# Fitting a nanobody to a LysR-type protein

The target is an HTH LysR-type domain-containing protein, named for a helix-turn-helix fold common in bacterial transcription regulators. The site addressed here spans helices and a neighbouring loop, and the binder is a nanobody.

The target sequence, which may be one domain of the protein: MIEIHKLNAFVAVVEESNISKAANRLYMQQPPLTRLIKSLEQELGTVLFKRLPRGVEVTEAGRVLYQEAVSILAHAQAIPKRVQNIAQGLEGQLHIGFTHSVGLHPFLPTLLHQFREQFPAVTIQLEEESSRDLIDAVFNEKLDLIFCVSPRHFVPSCRVYMCWMNH

The starting nanobody: EVQLVESGGGLVQAGESLRLSCAASGSDFGFNIMGWYRQPPGKQREGVAAIFMDDYEIYAESVKGRFAISKANAKNTVYLQMNSLRPEDTAVYYCKVLQGRDSYWGQGTQVTVSS

In silico complex, binder last:
Amino acid sequence: MIEIHKLNAFVAVVEESNISKAANRLYMQQPPLTRLIKSLEQELGTVLFKRLPRGVEVTEAGRVLYQEAVSILAHAQAIPKRVQNIAQGLEGQLHIGFTHSVGLHPFLPTLLHQFREQFPAVTIQLEEESSRDLIDAVFNEKLDLIFCVSPRHFVPSCRVYMCWMNH
Amino acid sequence: EVQLVESGGGLVQAGESLRLSCAASGSDFGFNIMGWYRQPPGKQREGVAAIFMDDYEIYAESVKGRFAISKANAKNTVYLQMNSLRPEDTAVYYCKVLQGRDSYWGQGTQVTVSS
């Protein structure tokens, strides 16, 4: 199984084109780095570098791995923040329902703009429905939020709901 | 921009311990590698210890068994526990973090080990 630190080692060697410089970049000495690269080549069944008078050059197989490794490392780096954002409600998908009468008023576009400024990683999906269907959808967790023209309802099991009161 | 705040250096006697810490801020992304270099008086800067994203640890041969690296991912902080210190461990210790191709260095903290 390919381990993340082996991909880090491989990427450093490609980018430095020199095993000694890559080892220094990685806080290590050259023999341990050479072993990590050999282990990776063994796991993949191919050589990833060829020797040159002034260092190493990535092979064609190595070039393919480099493209994959950079993508894998970038995704792995982003995971903690994305998970924290979801747990805090700062990333993911937000399904918002509204009544026709609310849809005729400009306040919803203004509010959504302000929300997107504060939570840019949240994707918003909008649906227009009747008041009854909106309440049912929130209760069944098909919608996260509703906007309607009526007194505010207490909904104890809902994640979030809002009512626009016409005053 | 990434900023590094180092702490924990000082003057100690041989055989004693110190713990360095380095807190990184200013990035929404985790770091590929976090670690420490040192520069002894009159010598070139050398790697001491590092920890990878997957918790793989690297140590210079001269510090293996005496130094231990660790991290707190929630705080973007790396620690270096330095036990059984020797006069040859005297150096300016630099925190360094890697994020993609970019590297960021701390200002350094002096560790002095007297006989």
């Amino acid at each position: 199984m390919i381990e993340i630190h082996k991909l880090n080692a491989f990427v450093a060697v490609v980018e430095e084109s020199n095993i000694s410089k890559a080892a220094n970049r990685l806080y290590m000495q050259q023999p341990p780095l050479t072993r990590l690269i050999k282990s990776l080549e063994q796991e993949l069944g191919t050589v990833l570098f060829k020797r040159l008078p002034r260092g190493v050059e990535v092979t064609e197989a190595g070039r393919v791995l480099y493209q994959e490794a950079v993508s894998i490392l970038a995704h792995a780096q982003a995971i903690p923040k994305r998970v924290q954002n979801i747990a805090q409600g700062l990333e993911g998908q937000l399904h918002i329902g509204f009544t026709h009468s609310v849809g005729l008023h400009p306040f919803l576009p203004t509010l959504l703009h302000q929300f997107r400024e504060q939570f840019p990683a949240v994707t918003i999906q909008l649906e227009e429905e009747s008041s009854r269907d909106l309440i049912d959808a929130v209760f069944n967790e098909k919608l996260d939020l509703i906007f309607c023209v009526s007194p505010r309802h207490f909904v104890p099991s809902c994640r979030v709901y809002m009512c626009w009161m016409n005053h | 921009e990434v900023q590094l705040v180092e702490s924990g250096g000082g003057l100690v006697q041989a055989g004693e311990s110190l713990r360095l810490s380095c807190a990184a801020s200013g990035s929404d992304f985790g770091f590929n590698i976090m670690g420490w270099y040192r520069q002894p008086p009159g010598k070139q800067r050398e790697g001491v210890a590092a920890i990878f994203m997957d918790d793989y640890e690297i140590y210079a041969e001269s510090v293996k068994g005496r130094f231990a690296i660790s991290k707190a991912n929630a705080k973007n902080t790396v620690y270096l526990q330095m036990n059984s210190l020797r006069p040859e461990d005297t150096a300016v210790y630099y925190c360094k973090v890697l994020q993609g191709r970019d590297s960021y260095w701390g200002q350094g903290t002096q560790v002095t080990v007297s006989s």

Every structure and outcome below is a computed prediction, and none comes from a binding measurement. Residues are numbered sequentially along each chain, not by an antibody scheme. Each mutant is made from and compared with the reference, the best design so far.

## 1. What does A50S do in CDR2?

Predicted affinity falls. The binder's Ala50 rests against the target's Tyr27, whereas the serine mutant has no reliable pose. A hydroxyl may be costly to bury beside that ring, and alanine stays.

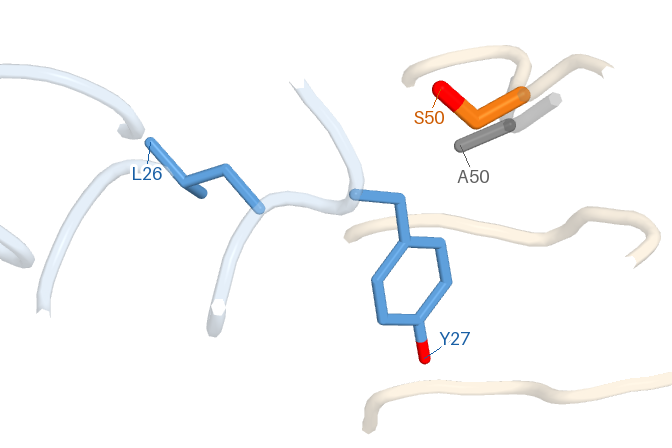
A50S, with the old side chain in gray, the new one in orange and the target's Leu26 and Tyr27 in blue. Here and below, any dashes link polar atoms that lie close in one sampled model; some don't hold up in repeat predictions, and the text doesn't count them.

## 2. Does G30S make a difference in CDR1?

The ranking is essentially unchanged, so glycine is kept. The binder's Gly30 makes a backbone-to-backbone hydrogen bond with the target's Gln77, while serine only grazes Gln77 and nearby Pro80. The contacts do not explain why this matters so little.

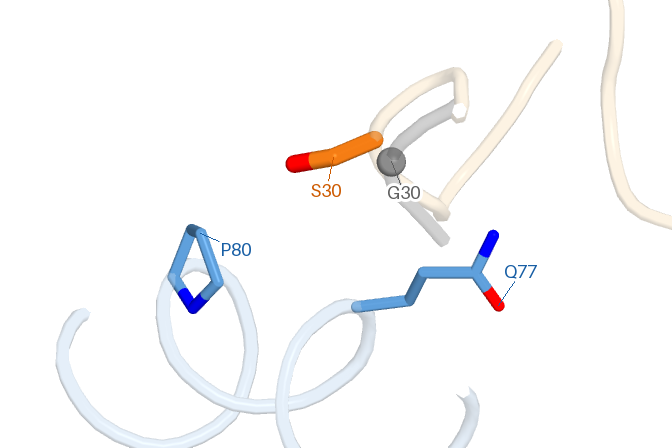
G30S beside the target's Gln77 and Pro80.

## 3. How does N32Q + M34L + M53L + R101Y fare?

It ranks far worse. In the reference, Asn32 hydrogen-bonds to the target's Asn8 and Gln77, Met34 brushes its Tyr27, Met53 lies against its Ala76 and Gln77, and Arg101 forms a salt bridge with its Glu15. The mutant cannot be placed with confidence. Losing the charge pair is a plausible cost, but no single change can be blamed.

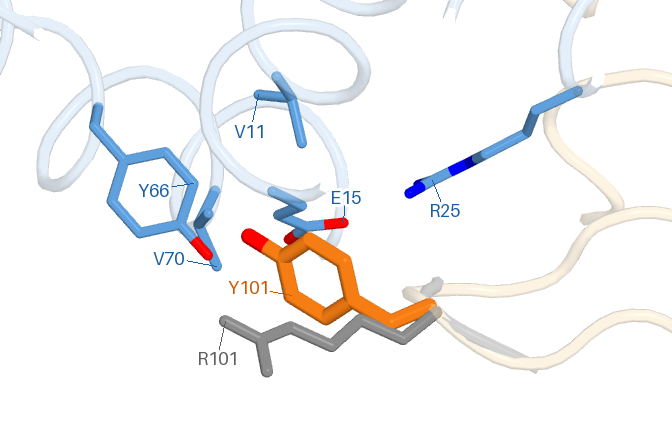
R101Y laid onto the reference pose, near the target's Glu15, Arg25 and Tyr66.

## 4. What comes of F29I + I33P + Y56F + S103T?

This set is expected to reduce affinity sharply. The binder's Ile33 touches the target's Tyr27, and Tyr56 meets the target's His5 and Leu36, while Phe29 and Ser103 have no steady partner. With four changes and an uncertain pose, the cause remains open.

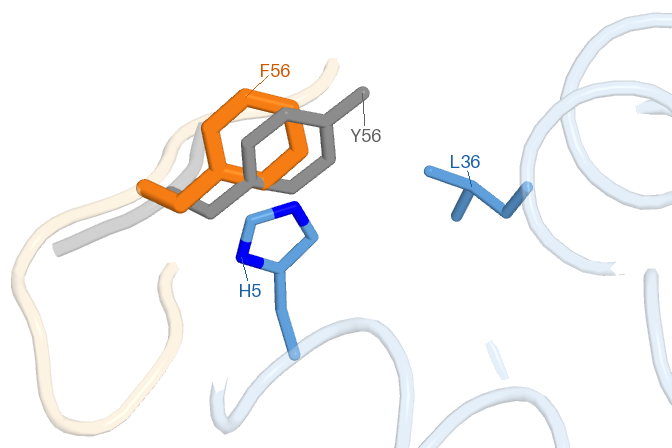
Y56F overlaid on the reference pose, with the target's His5 and Leu36.

## 5. What happens with N32D?

Predicted affinity rises, and this mutant becomes the reference. Aspartate, close to asparagine in shape, keeps the hydrogen bonds to the target's Asn8 and Gln77 and now also presses against Gln77. The binder's Phe29 gains contact with the target's Ala78, suggesting that CDR1 sits more snugly along that helix.

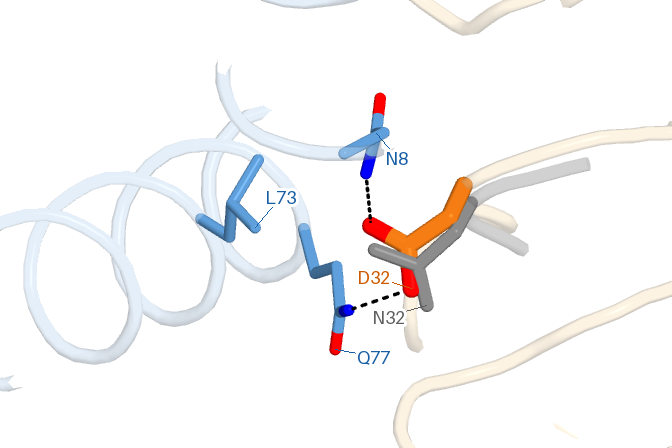
N32D among the target's Asn8, Leu73 and Gln77.

## 6. How does CDR2 respond to Y56T?

The mutant ranks much lower. The binder's Tyr56 spans the target's His5 and Leu36, and no dependable pose emerges with threonine. Its short, branched side chain probably cannot cover the surface that a ring does.

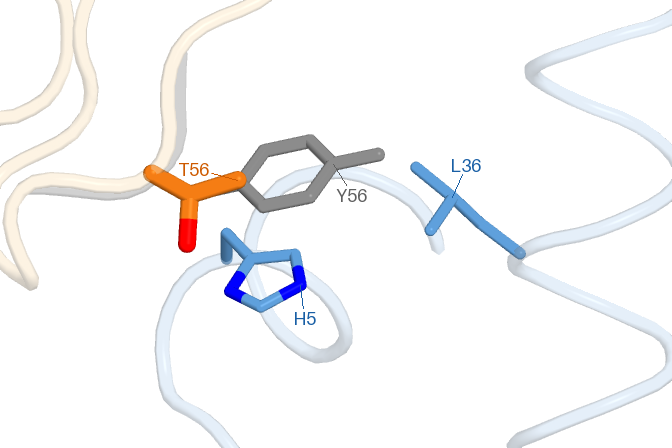
Y56T placed on the reference pose, next to the target's His5 and Leu36.

## 7. What is the effect of G35V?

Predicted affinity falls steeply. The binder's Gly35 just skims the target's Tyr27, and the valine mutant has no clear placement. There may be no room for a side chain here.

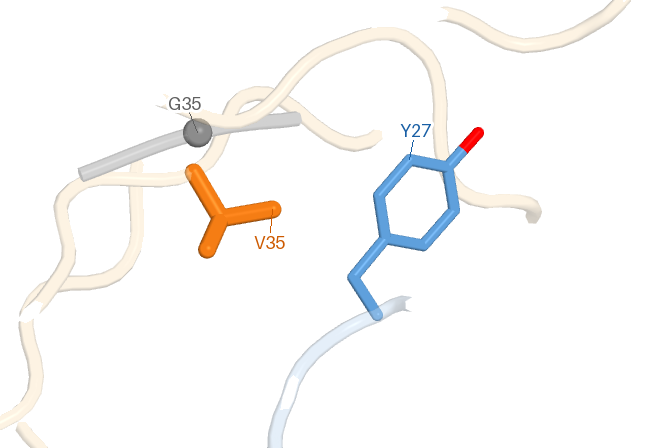
G35V beside the target's Tyr27.

## 8. Where does F29D rank?

It ranks far lower. The binder's Phe29 lies against the target's Gln77 and Ala78, while aspartate leaves the pose unresolved. A negative charge may be unwelcome here, although that cannot be separated from the loss of the ring.

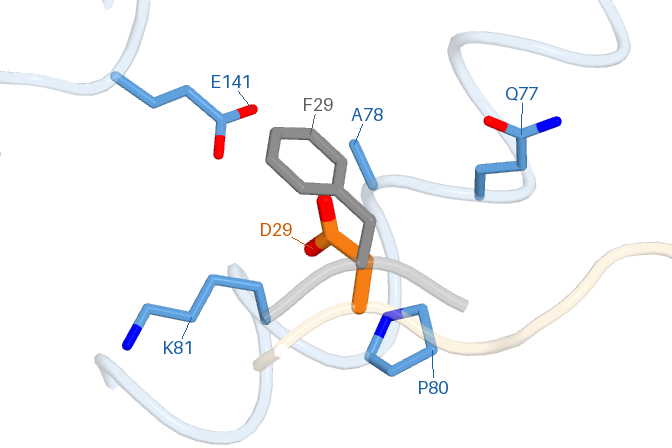
F29D laid onto the reference pose, near the target's Gln77, Ala78, Lys81 and Glu141.

## 9. What about D32N + I33V + D54A + I58R?

Together they rank far worse. D32N undoes the earlier gain, and D54A removes a carboxylate that hydrogen-bonds to the target's Ile4 and His5. Both replaced isoleucines touch the target's Tyr27, with Ile58 also reaching its Met28. The mutant yields no trustworthy pose, and the loss cannot be apportioned.

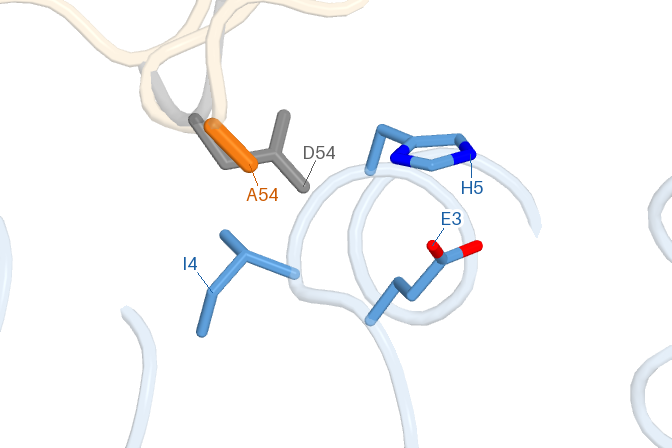
D54A overlaid on the reference pose, with the target's Glu3, Ile4 and His5.

## 10. What does I33V do alone?

It is expected to enhance affinity and is carried forward. Valine rests on the target's Tyr27 as isoleucine did, so the contacts offer no explanation, though a more compact side chain may fit more easily. The previous mutant contained this same change, which shows how a losing combination can hide a useful part.

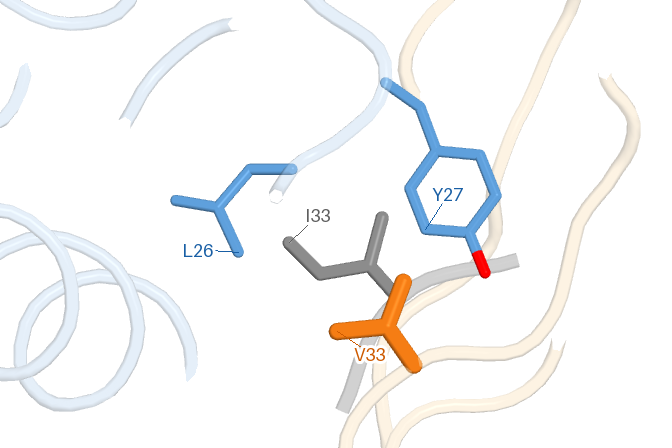
I33V next to the target's Leu26 and Tyr27.

## 11. How does I58E compare?

This mutant ranks worse. Isoleucine touches the target's Tyr27 and Met28, whereas glutamate meets Met28 and Pro32, a largely nonpolar patch that probably suits a carboxylate poorly. CDR3 also shifts its bonds: Lys96 loses hydrogen bonds to the target's Arg25 and Tyr27, and the binder's Val97 and Leu98 bond to Tyr27 through their backbones.

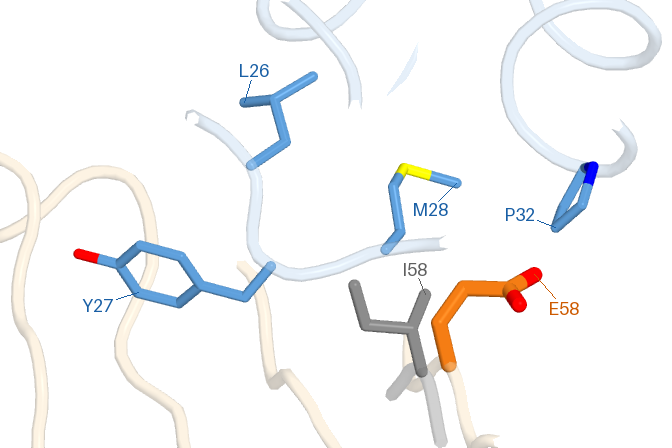
I58E with the target's Tyr27, Met28 and Pro32.

## 12. What follows from R101W in CDR3?

Modelled affinity falls a long way. Tryptophan cannot replace the salt bridge between the binder's Arg101 and the target's Glu15, and the pose becomes uncertain. Both mutants with an aromatic residue here do poorly, consistent with a need for positive charge.

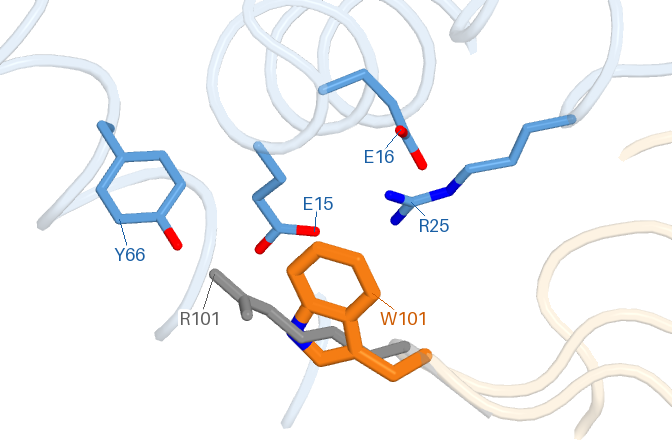
R101W near the target's Glu15, Glu16, Arg25 and Tyr66.

## 13. How does F29R + V33P + Y56W + I58Y turn out?

It ranks better, and all four changes enter the reference. Trp56 keeps the old contacts with the target's His5 and Leu36 and adds Met28. Tyr58 retains the target's Tyr27 and Met28, reaches Pro32 and hydrogen-bonds to the backbone of Gln29. Pro33 touches the target's Leu26 as well as Tyr27, while Arg29 gives up phenylalanine's packing and only brushes the target's Gln77.

Elsewhere, the binder's Gly35 and Tyr37 gain hydrogen bonds to the target's Tyr27 and Arg25 backbone respectively, and Asp32 loses its bond to the target's Gln77. Broader coverage around the target loop may outweigh the losses, but this mutant alone cannot assign credit.

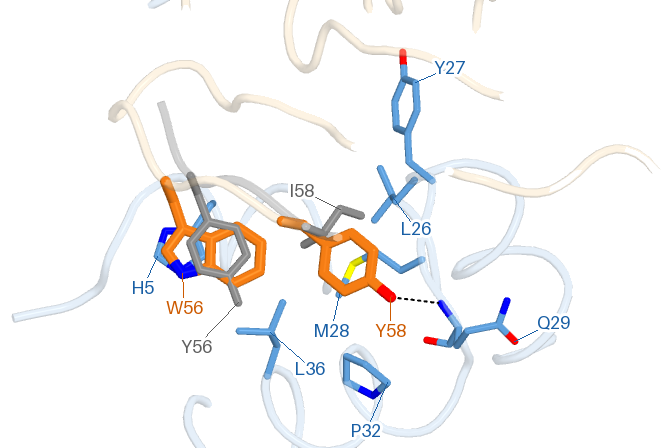
I58Y and Y56W with the target's His5, Tyr27, Met28, Gln29, Pro32 and Leu36.

## 14. What does D54L bring?

Predicted affinity falls sharply. The binder's Asp54 hydrogen-bonds to the backbone of the target's Ile4 and His5, and to the His5 side chain. These residues begin a helix, where exposed backbone NH groups generally welcome a carboxylate. Leucine cannot make those bonds and only touches Ile4. The binder's Phe52 and Trp56 also lose contact with the target's His5 and Met28 respectively.

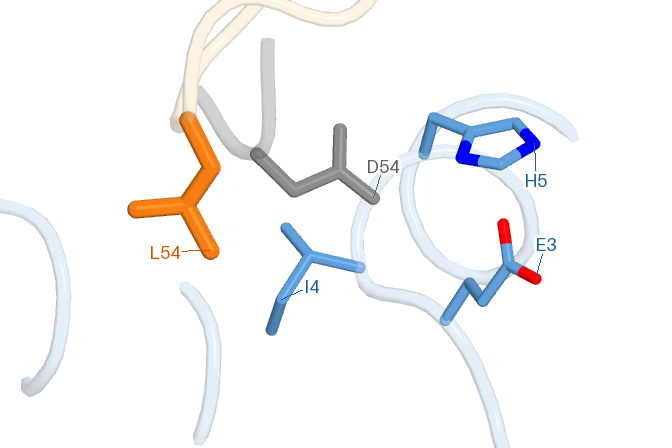
D54L beside the target's Glu3, Ile4 and His5.

## 15. What if Y58I restores the original residue?

The design ranks far lower. Isoleucine still meets the target's Tyr27 and Met28 but misses Pro32 and the bond to Gln29, and the binder's Tyr37 loses its bond to the target's Arg25. This reversal isolates one of the four combined changes and shows that Tyr58 matters in this reference.

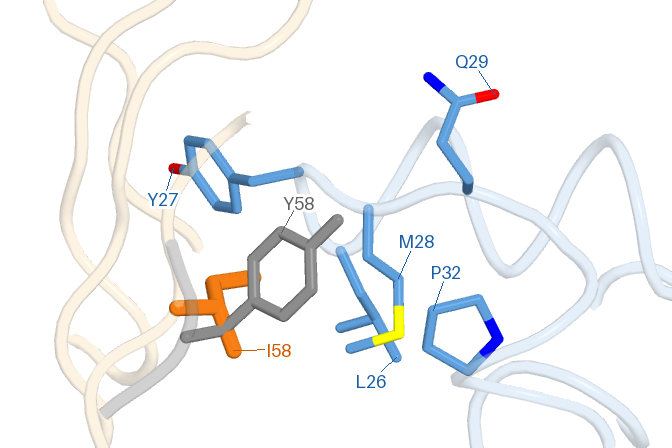
Y58I with the target's Tyr27, Met28, Gln29 and Pro32.

## 16. How does W56S perform?

It is expected to reduce affinity greatly. The binder's Trp56 covers the target's His5, Met28 and Leu36, and serine gives no convincing pose. As with threonine earlier, a small polar residue seems unable to stand in for a ring.

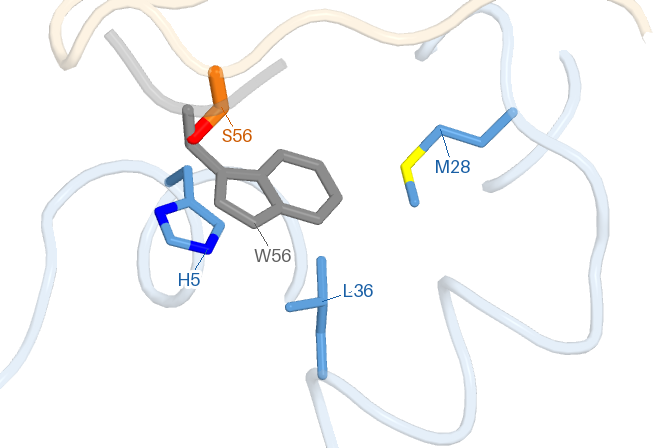
W56S placed on the reference pose, by the target's His5, Met28 and Leu36.

## 17. What is the result of Y58D?

This mutant ranks far worse. Of tyrosine's partners on the target, aspartate keeps only Met28. The binder's Gly35 and Tyr37 also lose their recently gained hydrogen bonds, although Val97 gains one to the target's Tyr27. Together with I58E, this suggests that acidic side chains suit the position poorly.

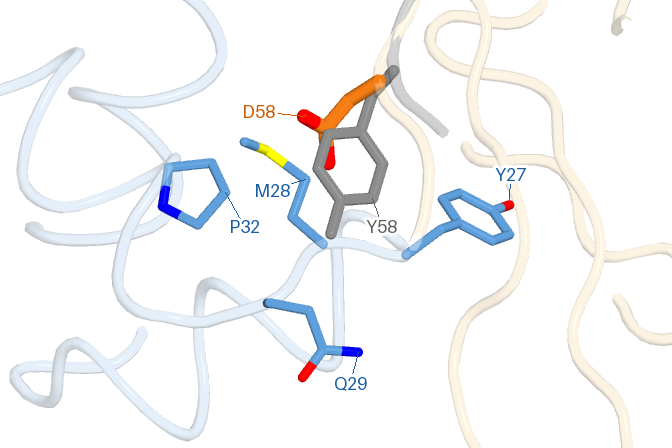
Y58D near the target's Tyr27, Met28, Gln29 and Pro32.

## 18. What does L98F do in CDR3?

Computed affinity falls by a wide margin, so leucine stays. Both side chains lie against the target's Arg25 and Tyr27, but the binder's Pro33 loses touch with the target's Leu26. The larger ring may nudge the interface apart, though the contacts hardly explain so large an effect.

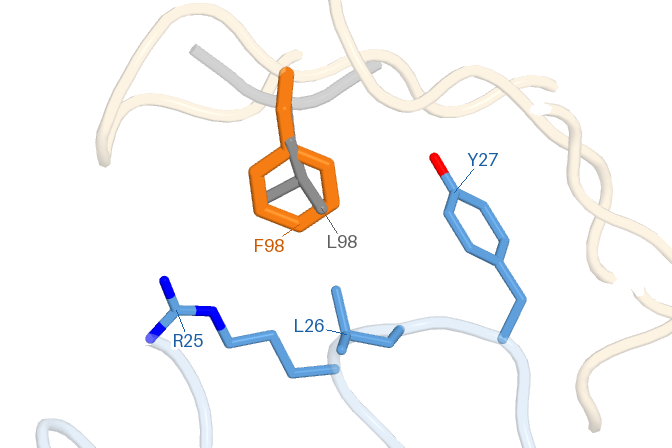
L98F beside the target's Arg25, Leu26 and Tyr27.

## What does this target want from a binder?

The best design is mutant 13, which carries F29R + N32D + I33P + Y56W + I58Y relative to the start. It ranks far better than the starting nanobody, and its interface is predicted with confidence.

Its sequence: EVQLVESGGGLVQAGESLRLSCAASGSDRGFDPMGWYRQPPGKQREGVAAIFMDDWEYYAESVKGRFAISKANAKNTVYLQMNSLRPEDTAVYYCKVLQGRDSYWGQGTQVTVSS

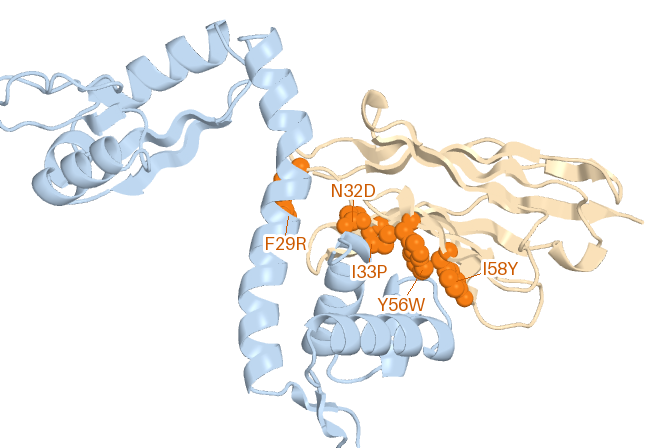
The final complex, with the target in pale blue, the binder in pale orange and side chains that differ from the start as orange spheres.

The predictions favor a binder that closely surrounds the target's Tyr27. Compact Pro33, Gly35 and Ala50 sit against it, along with Leu98, while Tyr37 and Lys96 hydrogen-bond to that stretch of the target. Large aromatic side chains are preferred at binder positions 56 and 58, covering the target's His5, Met28, Pro32 and Leu36.

Polar anchors complete the modelled interface: Asp54 at the helix start formed by the target's Ile4 and His5, Asp32 at its Asn8, and Arg101 opposite its Glu15. On the binder, the predictions argue against swapping the charges at 54 or 101 for hydrophobic bulk, shrinking 56, placing acids at 29 or 58, adding a hydroxyl at 50, or enlarging 35 or 98.